The binder covers a patch of the hydrogenase maturation factor HypA, from Eubacteriales, where an exposed strand runs beside a helix. Hydrophobic side chains lie between the two, with charged ones nearby. The binder's first strand pairs with the target strand through backbone hydrogen bonds.

Target sequence: MHELGLVCQVVKTVDEVMAENNLTELDEIVLQVGEMSDVVPKFLEEAWQATAPTTEYPDAKMTVEVMPALAKCLDCGYEGHVKTFVPDCPICSSGNLKIVSGKQFDIKEIVAK

Starting binder sequence: ERDIFFFFPEGILIVADDGRAFLTDFAEPEPHDVELTPSEQAQLPPAMRAARNDARRRLRERQQ

Co-folded model of the target and the binder:
Amino acid sequence: MHELGLVCQVVKTVDEVMAENNLTELDEIVLQVGEMSDVVPKFLEEAWQATAPTTEYPDAKMTVEVMPALAKCLDCGYEGHVKTFVPDCPICSSGNLKIVSGKQFDIKEIVAK
Amino acid sequence: ERDIFFFFPEGILIVADDGRAFLTDFAEPEPHDVELTPSEQAQLPPAMRAARNDARRRLRERQQ
């Protein structure tokens, strides 16, 4: 549901880059999606499958790289994985965390000519 | 041939199939790609240099 709107936004950005660089064929879009985001990779891939035929690049692949939930505990210094929902430090149970990865939704790269 | 476009907060790094590297210059009235000299490439942030090297390796592998 939300994923279809996100795919439409990705296509708009890609269309702009393709036009600005006089590109005519898109082979691949690579996205980085954090596991703490509201985005479900499977639904995003399904949204791409539904959207691709309506674009100028119906055969292009969309690859989703899932970025792990990583945090630094500001109380005890733990650095590493945390729960994706309501995270606490696994060592000291503090909620005082700096999230360093897991919230992304970004285009990483495209391959085109 | 195929080019690889890497999206960074600093701009878009473009690596052509022959290994040339370009960076999108948004400081001009109309954005355009500026080919980077070896000195300019050495001054790129580490993540961009790594992406350039990765793209060049991928392009070499396709030629085999």

All structures here are modeled, so every effect on binding is a prediction rather than a measurement. Each design changes the current lead, which at first is the starting binder.

## Design 1: Arg2 to Asn

Which is predicted to bind more tightly, the Arg2 to Asn variant or the current lead?

Result: Neither; they look equivalent, and the lead stays. In the binder's opening loop, Arg2 forms salt bridges with target Glu25 and Asp27 but sits near the like charge of target Lys113. Asn hydrogen bonds to Asp27 and rests against target Val111, Ala112 and Lys113. Lost attraction and relieved repulsion may roughly cancel.

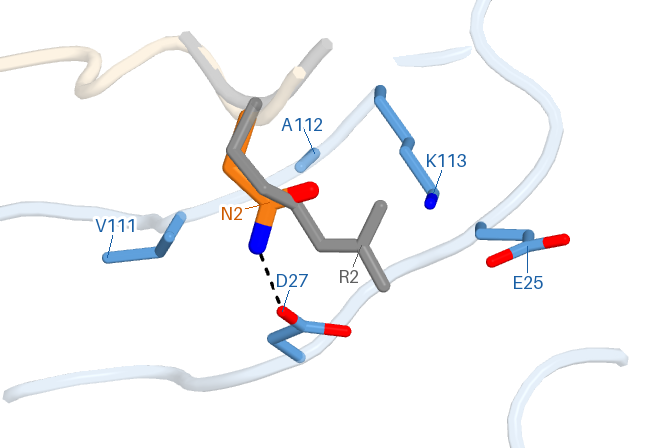
Arg2 to Asn, with the old side chain gray, the new one orange, and target Glu25, Asp27, Val111, Ala112 and Lys113 blue. These views use one predicted model apiece and draw its polar contacts as dashes; the discussion ignores those that don't recur across predictions.

## Design 2: Asp33 to Val, Arg58 to Lys

Were the binder to carry Asp33 to Val and Arg58 to Lys, how would it fare?

Result: Likely on par with the current lead, so neither change is kept. Loop position 33 only grazes target Asn21 either way. On the binder's second helix, Lys58 preserves the salt bridge to target Glu109, suggesting that either positive side chain can serve. Binder Asp54 now lies near that glutamate, and binder Phe5 loses contact with target Val17.

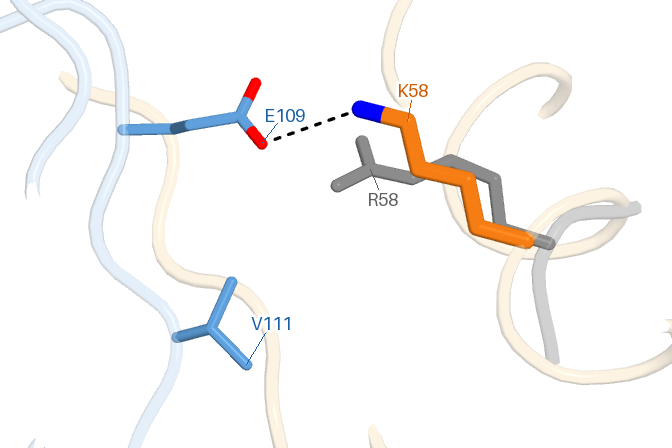
Arg58 to Lys beside target Glu109 and Val111.

## Design 3: Asp33 to His

What is the predicted consequence of Asp33 to His for target engagement?

Result: Probably no change, and the lead stands. His, like Asp, scarcely reaches target Asn21. Binder Ile12 and Pro31 gain contacts with target Val17 and Glu20, respectively, while binder Arg2 and Phe5 lose theirs with target Val111 and Val17. The shifts bring no apparent net benefit.

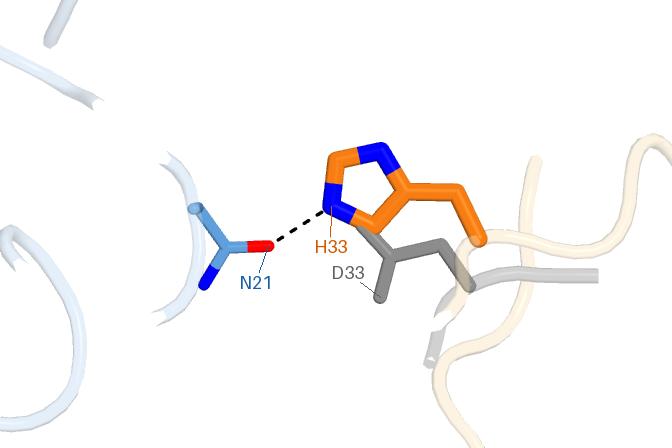
Asp33 to His near target Asn21.

## Design 4: Ile4 to Thr

Between the Ile4 to Thr variant and the current lead, which is expected to hold the target more tightly?

Result: They look alike, and Ile4 stays. On the binder's first strand, Ile4 lies against target Glu109 and Val111, whereas Thr meets only Glu109. Both branch at the beta carbon, a shape that suits strands, and the Val111 contact seems dispensable.

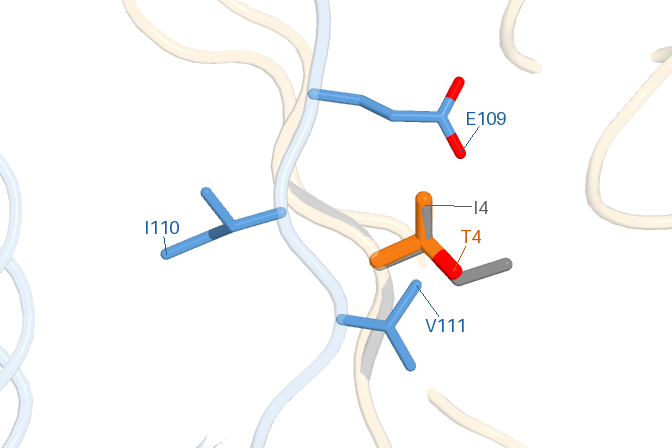
Ile4 to Thr with target Glu109, Ile110 and Val111.

## Design 5: Glu1 to Trp, Phe5 to Lys

How would a binder carrying Glu1 to Trp and Phe5 to Lys fare?

Result: Likely far worse than the current lead, and both changes are dropped. Binder Glu1 only brushes target Ala112 and Lys113, but Phe5, on the first strand, nestles among target Val17, Asn21, Leu23 and Ile110. The variant cannot be placed reliably on the target. A charge in that largely hydrophobic patch is a plausible cause, though the two changes are not separated.

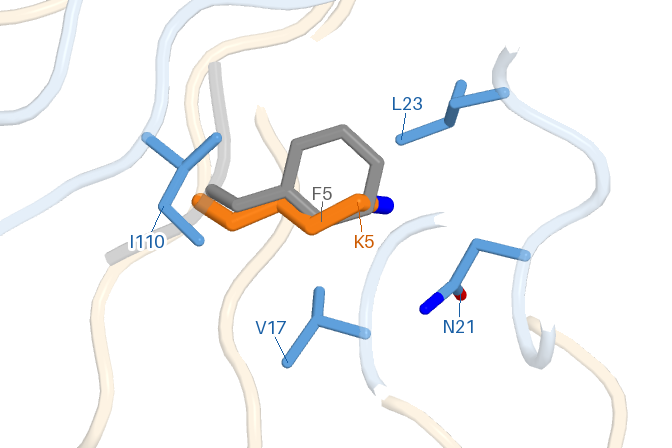
Phe5 to Lys among target Val17, Asn21, Leu23 and Ile110.

## Design 6: Glu1 to Leu

What is Glu1 to Leu expected to do to engagement?

Result: Probably nothing, so the lead is unchanged. At the binder's tip, Leu makes only glancing contact with target Lys113, and apparently finds little surface to cover. Binder Phe5 loses its contact with target Val17, again without evident cost.

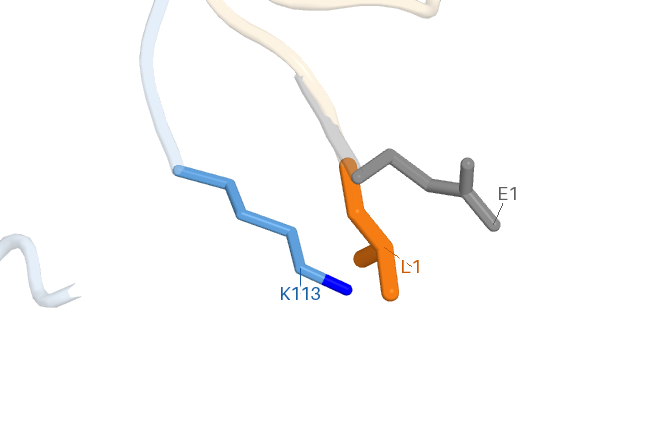
Glu1 to Leu near target Lys113.

## Design 7: Phe5 to Met

Which has the tighter predicted binding, the Phe5 to Met variant or the current lead?

Result: The current lead, which stays. With Met there is no dependable model of the complex, so the fate of Phe5's packing and its backbone hydrogen bond to target Ile110 is unknown. Hydrophobicity alone seems insufficient here, and flexible Met may support the strand less well.

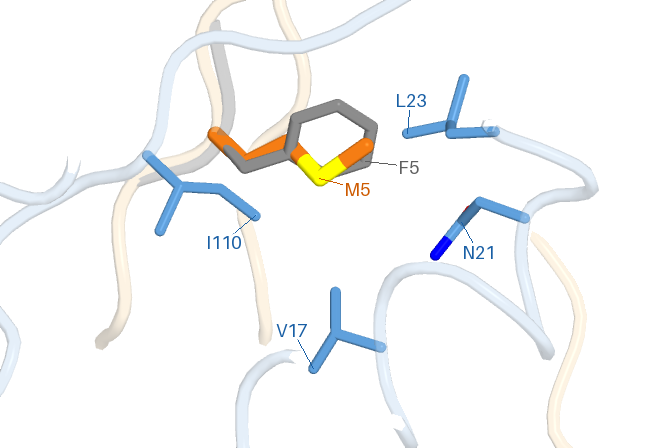
Phe5 to Met with target Val17, Asn21, Leu23 and Ile110.

## Design 8: Phe5 to Val

Were the binder to carry Phe5 to Val, how would it compare with the current lead?

Result: Likely far better, and it becomes the current lead. Val keeps the backbone hydrogen bond and packing with target Ile110 but gives up target Val17, Asn21 and Leu23. Binder Ile12 now reaches Val17 and binder Ile14 reaches Asn21, while binder Ile4 leaves target Val111. A short, beta-branched residue may steady the strand and let its neighbors settle against the target helix.

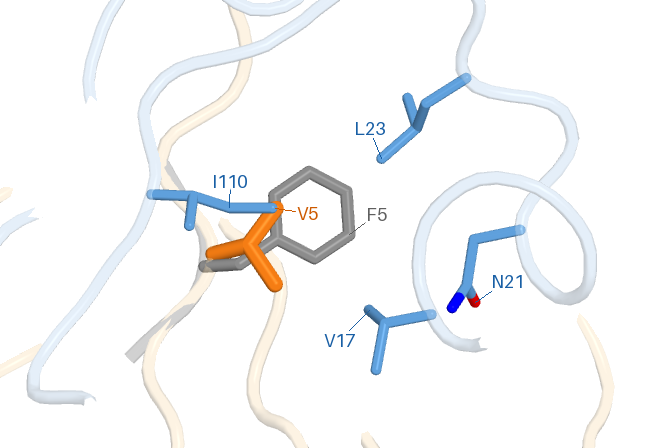
Phe5 to Val among target Val17, Asn21, Leu23 and Ile110.

## Design 9: Arg58 to Asp

What does the prediction say about engagement after Arg58 to Asp?

Result: Probably much weaker engagement, so Arg58 stays. The salt bridge to target Glu109 disappears, and Asp finds no lasting partner on the target. Binder Arg2 and Phe7 also lose packing against target Ala112 and Lys108, respectively. Given the earlier tolerance of Lys, positive charge appears to be what position 58 supplies.

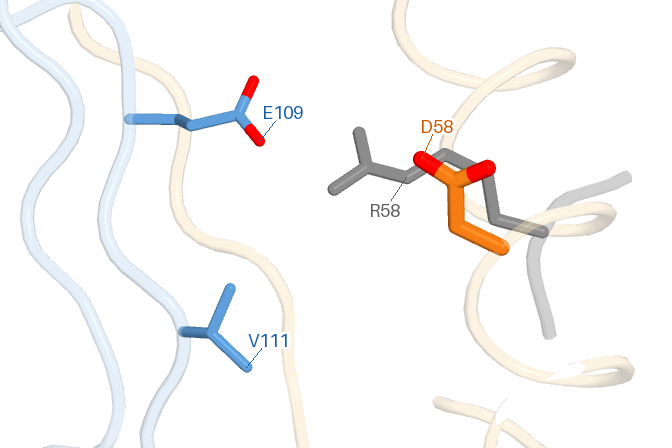
Arg58 to Asp beside target Glu109 and Val111.

## Design 10: Phe7 to Asn, Arg58 to Tyr

How would the binder fare with both Phe7 to Asn and Arg58 to Tyr?

Result: Likely far worse than the current lead; neither is kept. On the binder's first strand, Phe7 contacts target Val17 and the stretch from Ile107 to Ile110, while binder Arg58 pairs with target Glu109. The variant has no trustworthy bound arrangement. Losing the ring, the charge or both could be responsible.

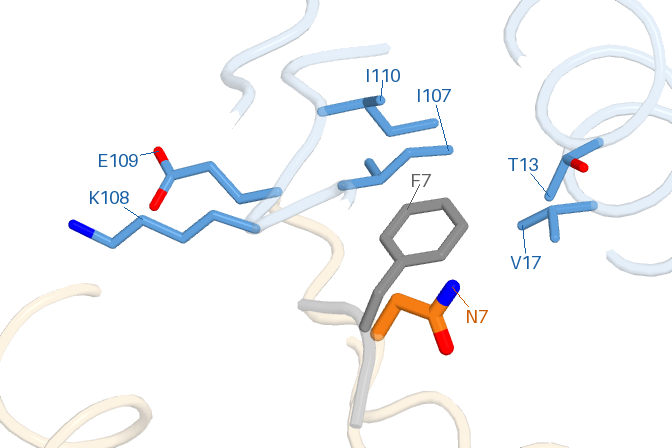
Phe7 to Asn, laid onto the earlier design's pose, with target Thr13, Val17 and Ile107 to Ile110.

## Design 11: Phe7 to Asn

What is the expected effect of Phe7 to Asn alone on binding, compared with the current lead?

Result: The lead is predicted to bind far more tightly, and it stays. Even with binder Arg58 present, the variant cannot be positioned with confidence. This change is therefore damaging by itself, presumably because small, polar Asn cannot replace a ring against target Val17, Ile107 and Ile110.

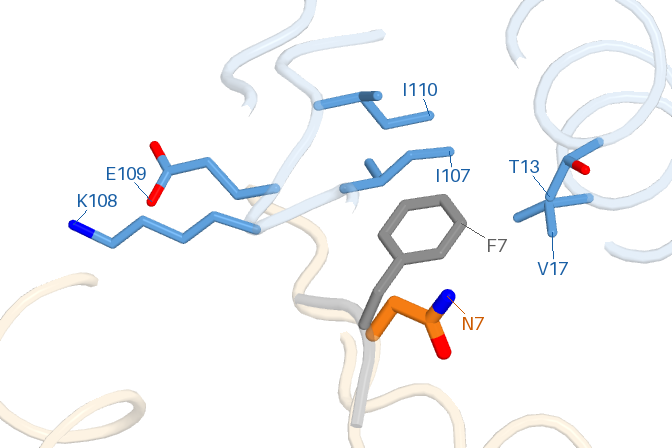
Phe7 to Asn, overlaid on the earlier design's pose, beside target Thr13, Val17 and Ile107 to Ile110.

## Design 12: Val5 to Ile

What is the predicted consequence of Val5 to Ile for engagement?

Result: Probably weaker engagement, and Val5 remains. Ile preserves the backbone bond and packing with target Ile110 and adds target Leu23, but binder Ile12 loses target Val17. Since both residues are beta-branched, the extra carbon may be enough to disturb the fit against the helix.

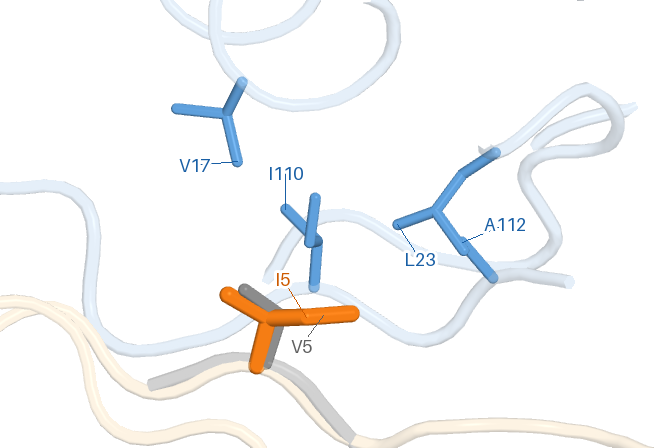
Val5 to Ile with target Val17, Leu23, Ile110 and Ala112.

## Design 13: Phe7 to Val

Which is modeled to bind more tightly, the Phe7 to Val variant or the current lead?

Result: The current lead, by a wide margin, so Phe7 stays. No reliable complex emerges for the variant. Val is hydrophobic and suits a strand, but is probably too short to span target Val17 and Ile107 as the ring does. What suits binder position 5 does not transfer two residues along.

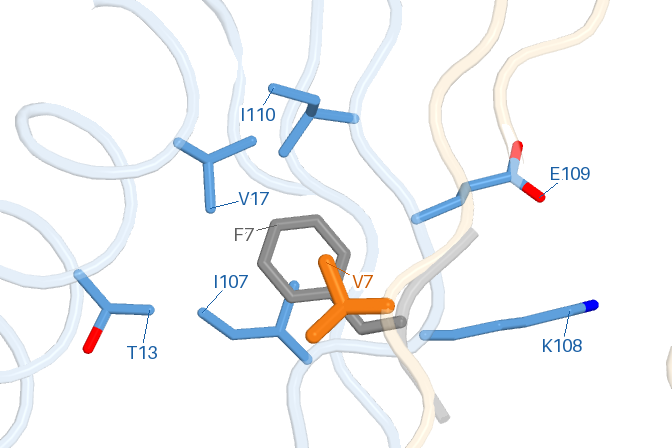
Phe7 to Val with target Thr13, Val17 and Ile107 to Ile110.

## Design 14: Asp3 to Val

Were the binder to carry Asp3 to Val, how would it fare?

Result: Likely better, and it becomes the current lead, carrying Val3 and Val5. At the start of the binder's first strand, Asp3 offers only a backbone hydrogen bond to target Ala112. Val keeps it and adds packing against target Leu23 and Ala112. Covering these nonpolar groups seems to outweigh binder Arg2's loss of its salt bridge to target Glu25 and its packing with target Asp27 and Ala112.

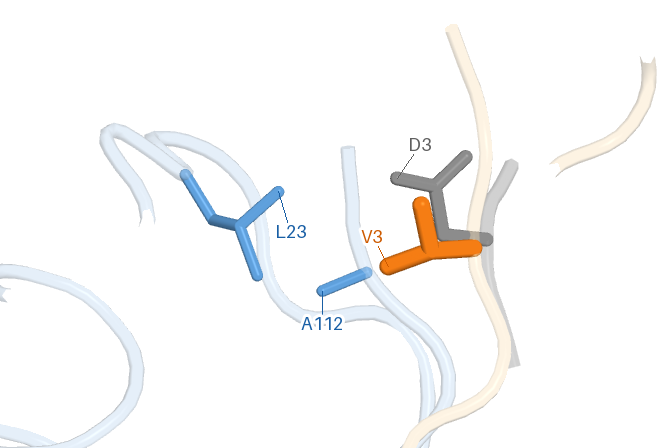
Asp3 to Val beside target Leu23 and Ala112.

## Design 15: Glu1 to Leu, Arg58 to Tyr

What are Glu1 to Leu and Arg58 to Tyr together predicted to do to engagement?

Result: Probably weaken it greatly, and both are dropped. Binder position 1 stays at the fringe of the interface. Tyr58 leans on target Val111 but cannot form the salt bridge to target Glu109. Since Leu1 alone looks neutral in an earlier design, the missing charge is the likelier cause.

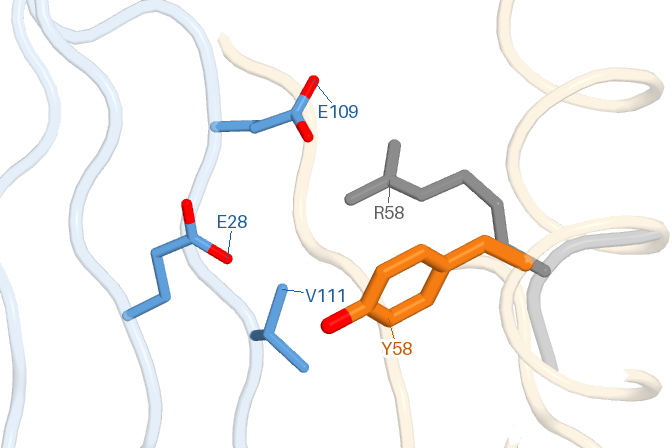
Arg58 to Tyr with target Glu28, Glu109 and Val111.

## Design 16: Val5 to Leu, Phe6 to Leu

Which is expected to bind more tightly, the current lead or a variant with Val5 to Leu and Phe6 to Leu?

Result: The current lead, which is retained. Leu5 keeps the contacts with target Ile110 and adds target Leu23, while its strand neighbor Leu6 lies against target Glu109 as Phe does. Binder Val3 loses its packing with target Ala112. Crowding at position 5 would fit the Ile result, but either change could contribute.

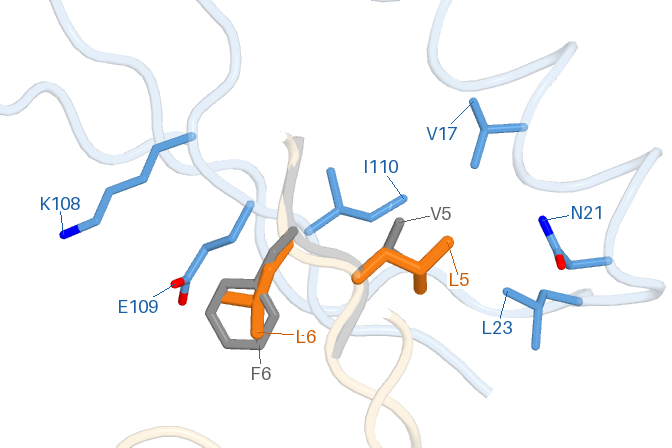
Val5 to Leu and Phe6 to Leu with target Val17, Asn21, Leu23 and Lys108 to Ile110.

## Design 17: Arg2 to Glu, Asp33 to Pro

How would a binder with Arg2 to Glu and Asp33 to Pro fare?

Result: Likely better, and both changes enter the current lead. Glu2 still rests against target Val111 and Lys113. It removes the like-charge pairing with Lys113, but creates one with target Asp27 in place of a salt bridge. Pro33 packs against target Glu20, whereas Asp33 only skims target Asn21. Pro may stiffen the loop and spare Glu20 a nearby negative charge, but neither change can be credited alone.

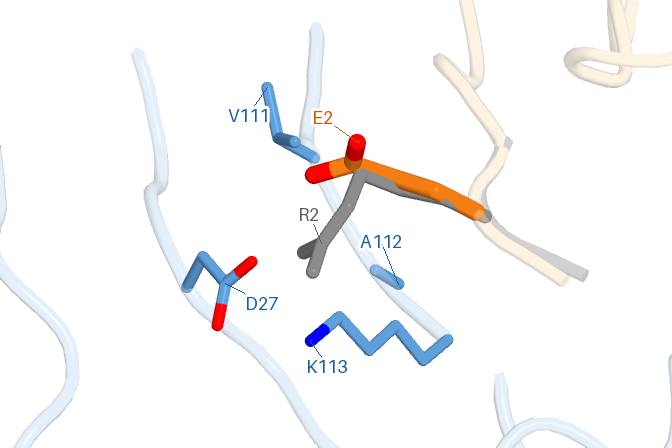
Arg2 to Glu with target Asp27, Val111, Ala112 and Lys113.

## Design 18: Val3 to Ile, Phe7 to Met

What is the expected consequence of Val3 to Ile and Phe7 to Met for engagement?

Result: Probably much weaker engagement, so the lead stands. Both backbone hydrogen bonds survive. Ile3 still packs against target Leu23 but no longer Ala112, and Met7 retains target Val17 and Ile107 but loses packing from Lys108 to Ile110. Binder Pro33 also leaves target Glu20. The missing ring is a reasonable suspect, although Ile3 may share the cost.

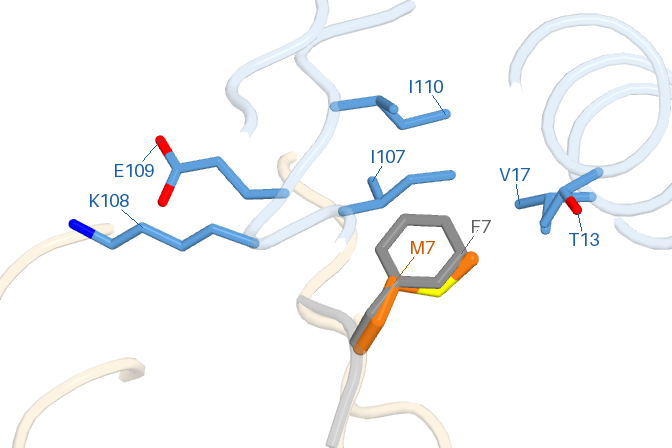
Phe7 to Met with target Thr13, Val17 and Ile107 to Ile110.

## Design 19: Val3 to Leu

Which is predicted to bind more tightly, the Val3 to Leu variant or the current lead?

Result: The current lead, and Val3 stays. Leu keeps contact with target Leu23 and the backbone bond to target Ala112, but loses the packing against Ala112. Compact Val seems better shaped to meet both residues at once.

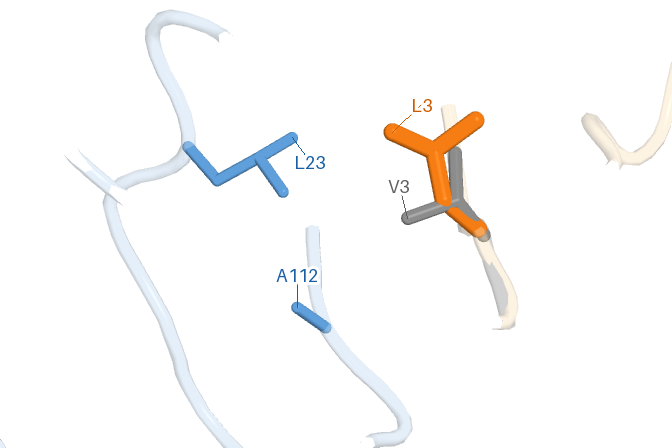
Val3 to Leu beside target Leu23 and Ala112.

## The overall best design

Design 17 is the best overall, with predicted binding far better than that of the starting binder. It carries Arg2 to Glu, Asp3 to Val, Phe5 to Val and Asp33 to Pro.

Final binder sequence: EEVIVFFFPEGILIVADDGRAFLTDFAEPEPHPVELTPSEQAQLPPAMRAARNDARRRLRERQQ

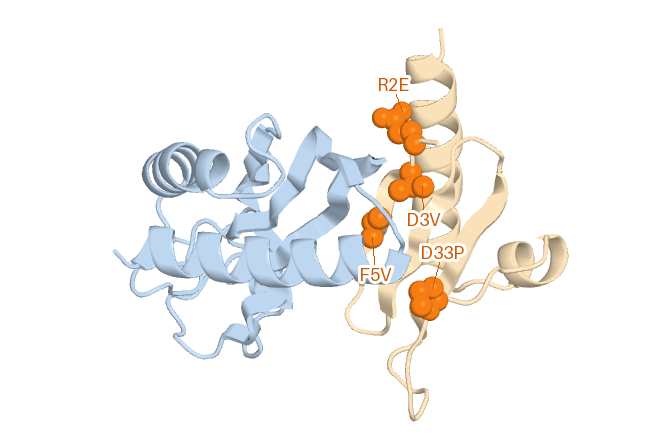
The whole final complex, with the target pale blue, the binder pale orange and the side chains that differ from the start as orange spheres.

## What does this target want from a binder?

The predictions favor a strand whose positions 3, 5 and 7 make backbone hydrogen bonds to target Ala112, Ile110 and Lys108, respectively, each with a hydrophobic side chain of suitable size. Val does best at binder positions 3 and 5, and Phe at position 7. They also favor a positive charge at binder position 58, facing target Glu109, where Arg serves and Lys appears acceptable.

Around this core, binder Ile14 meets target Asn21, and binder Arg62 forms a salt bridge with target Asp27 in the final model. Binder Glu2 and Pro33 are favored as a pair, while positions 1 and 4 tolerate the single changes tried.

On the binder, the predictions argue against side chains larger than Val or charged ones at positions 3 and 5, against replacing the ring at position 7 with a smaller or more flexible group, and against removing the positive charge at position 58.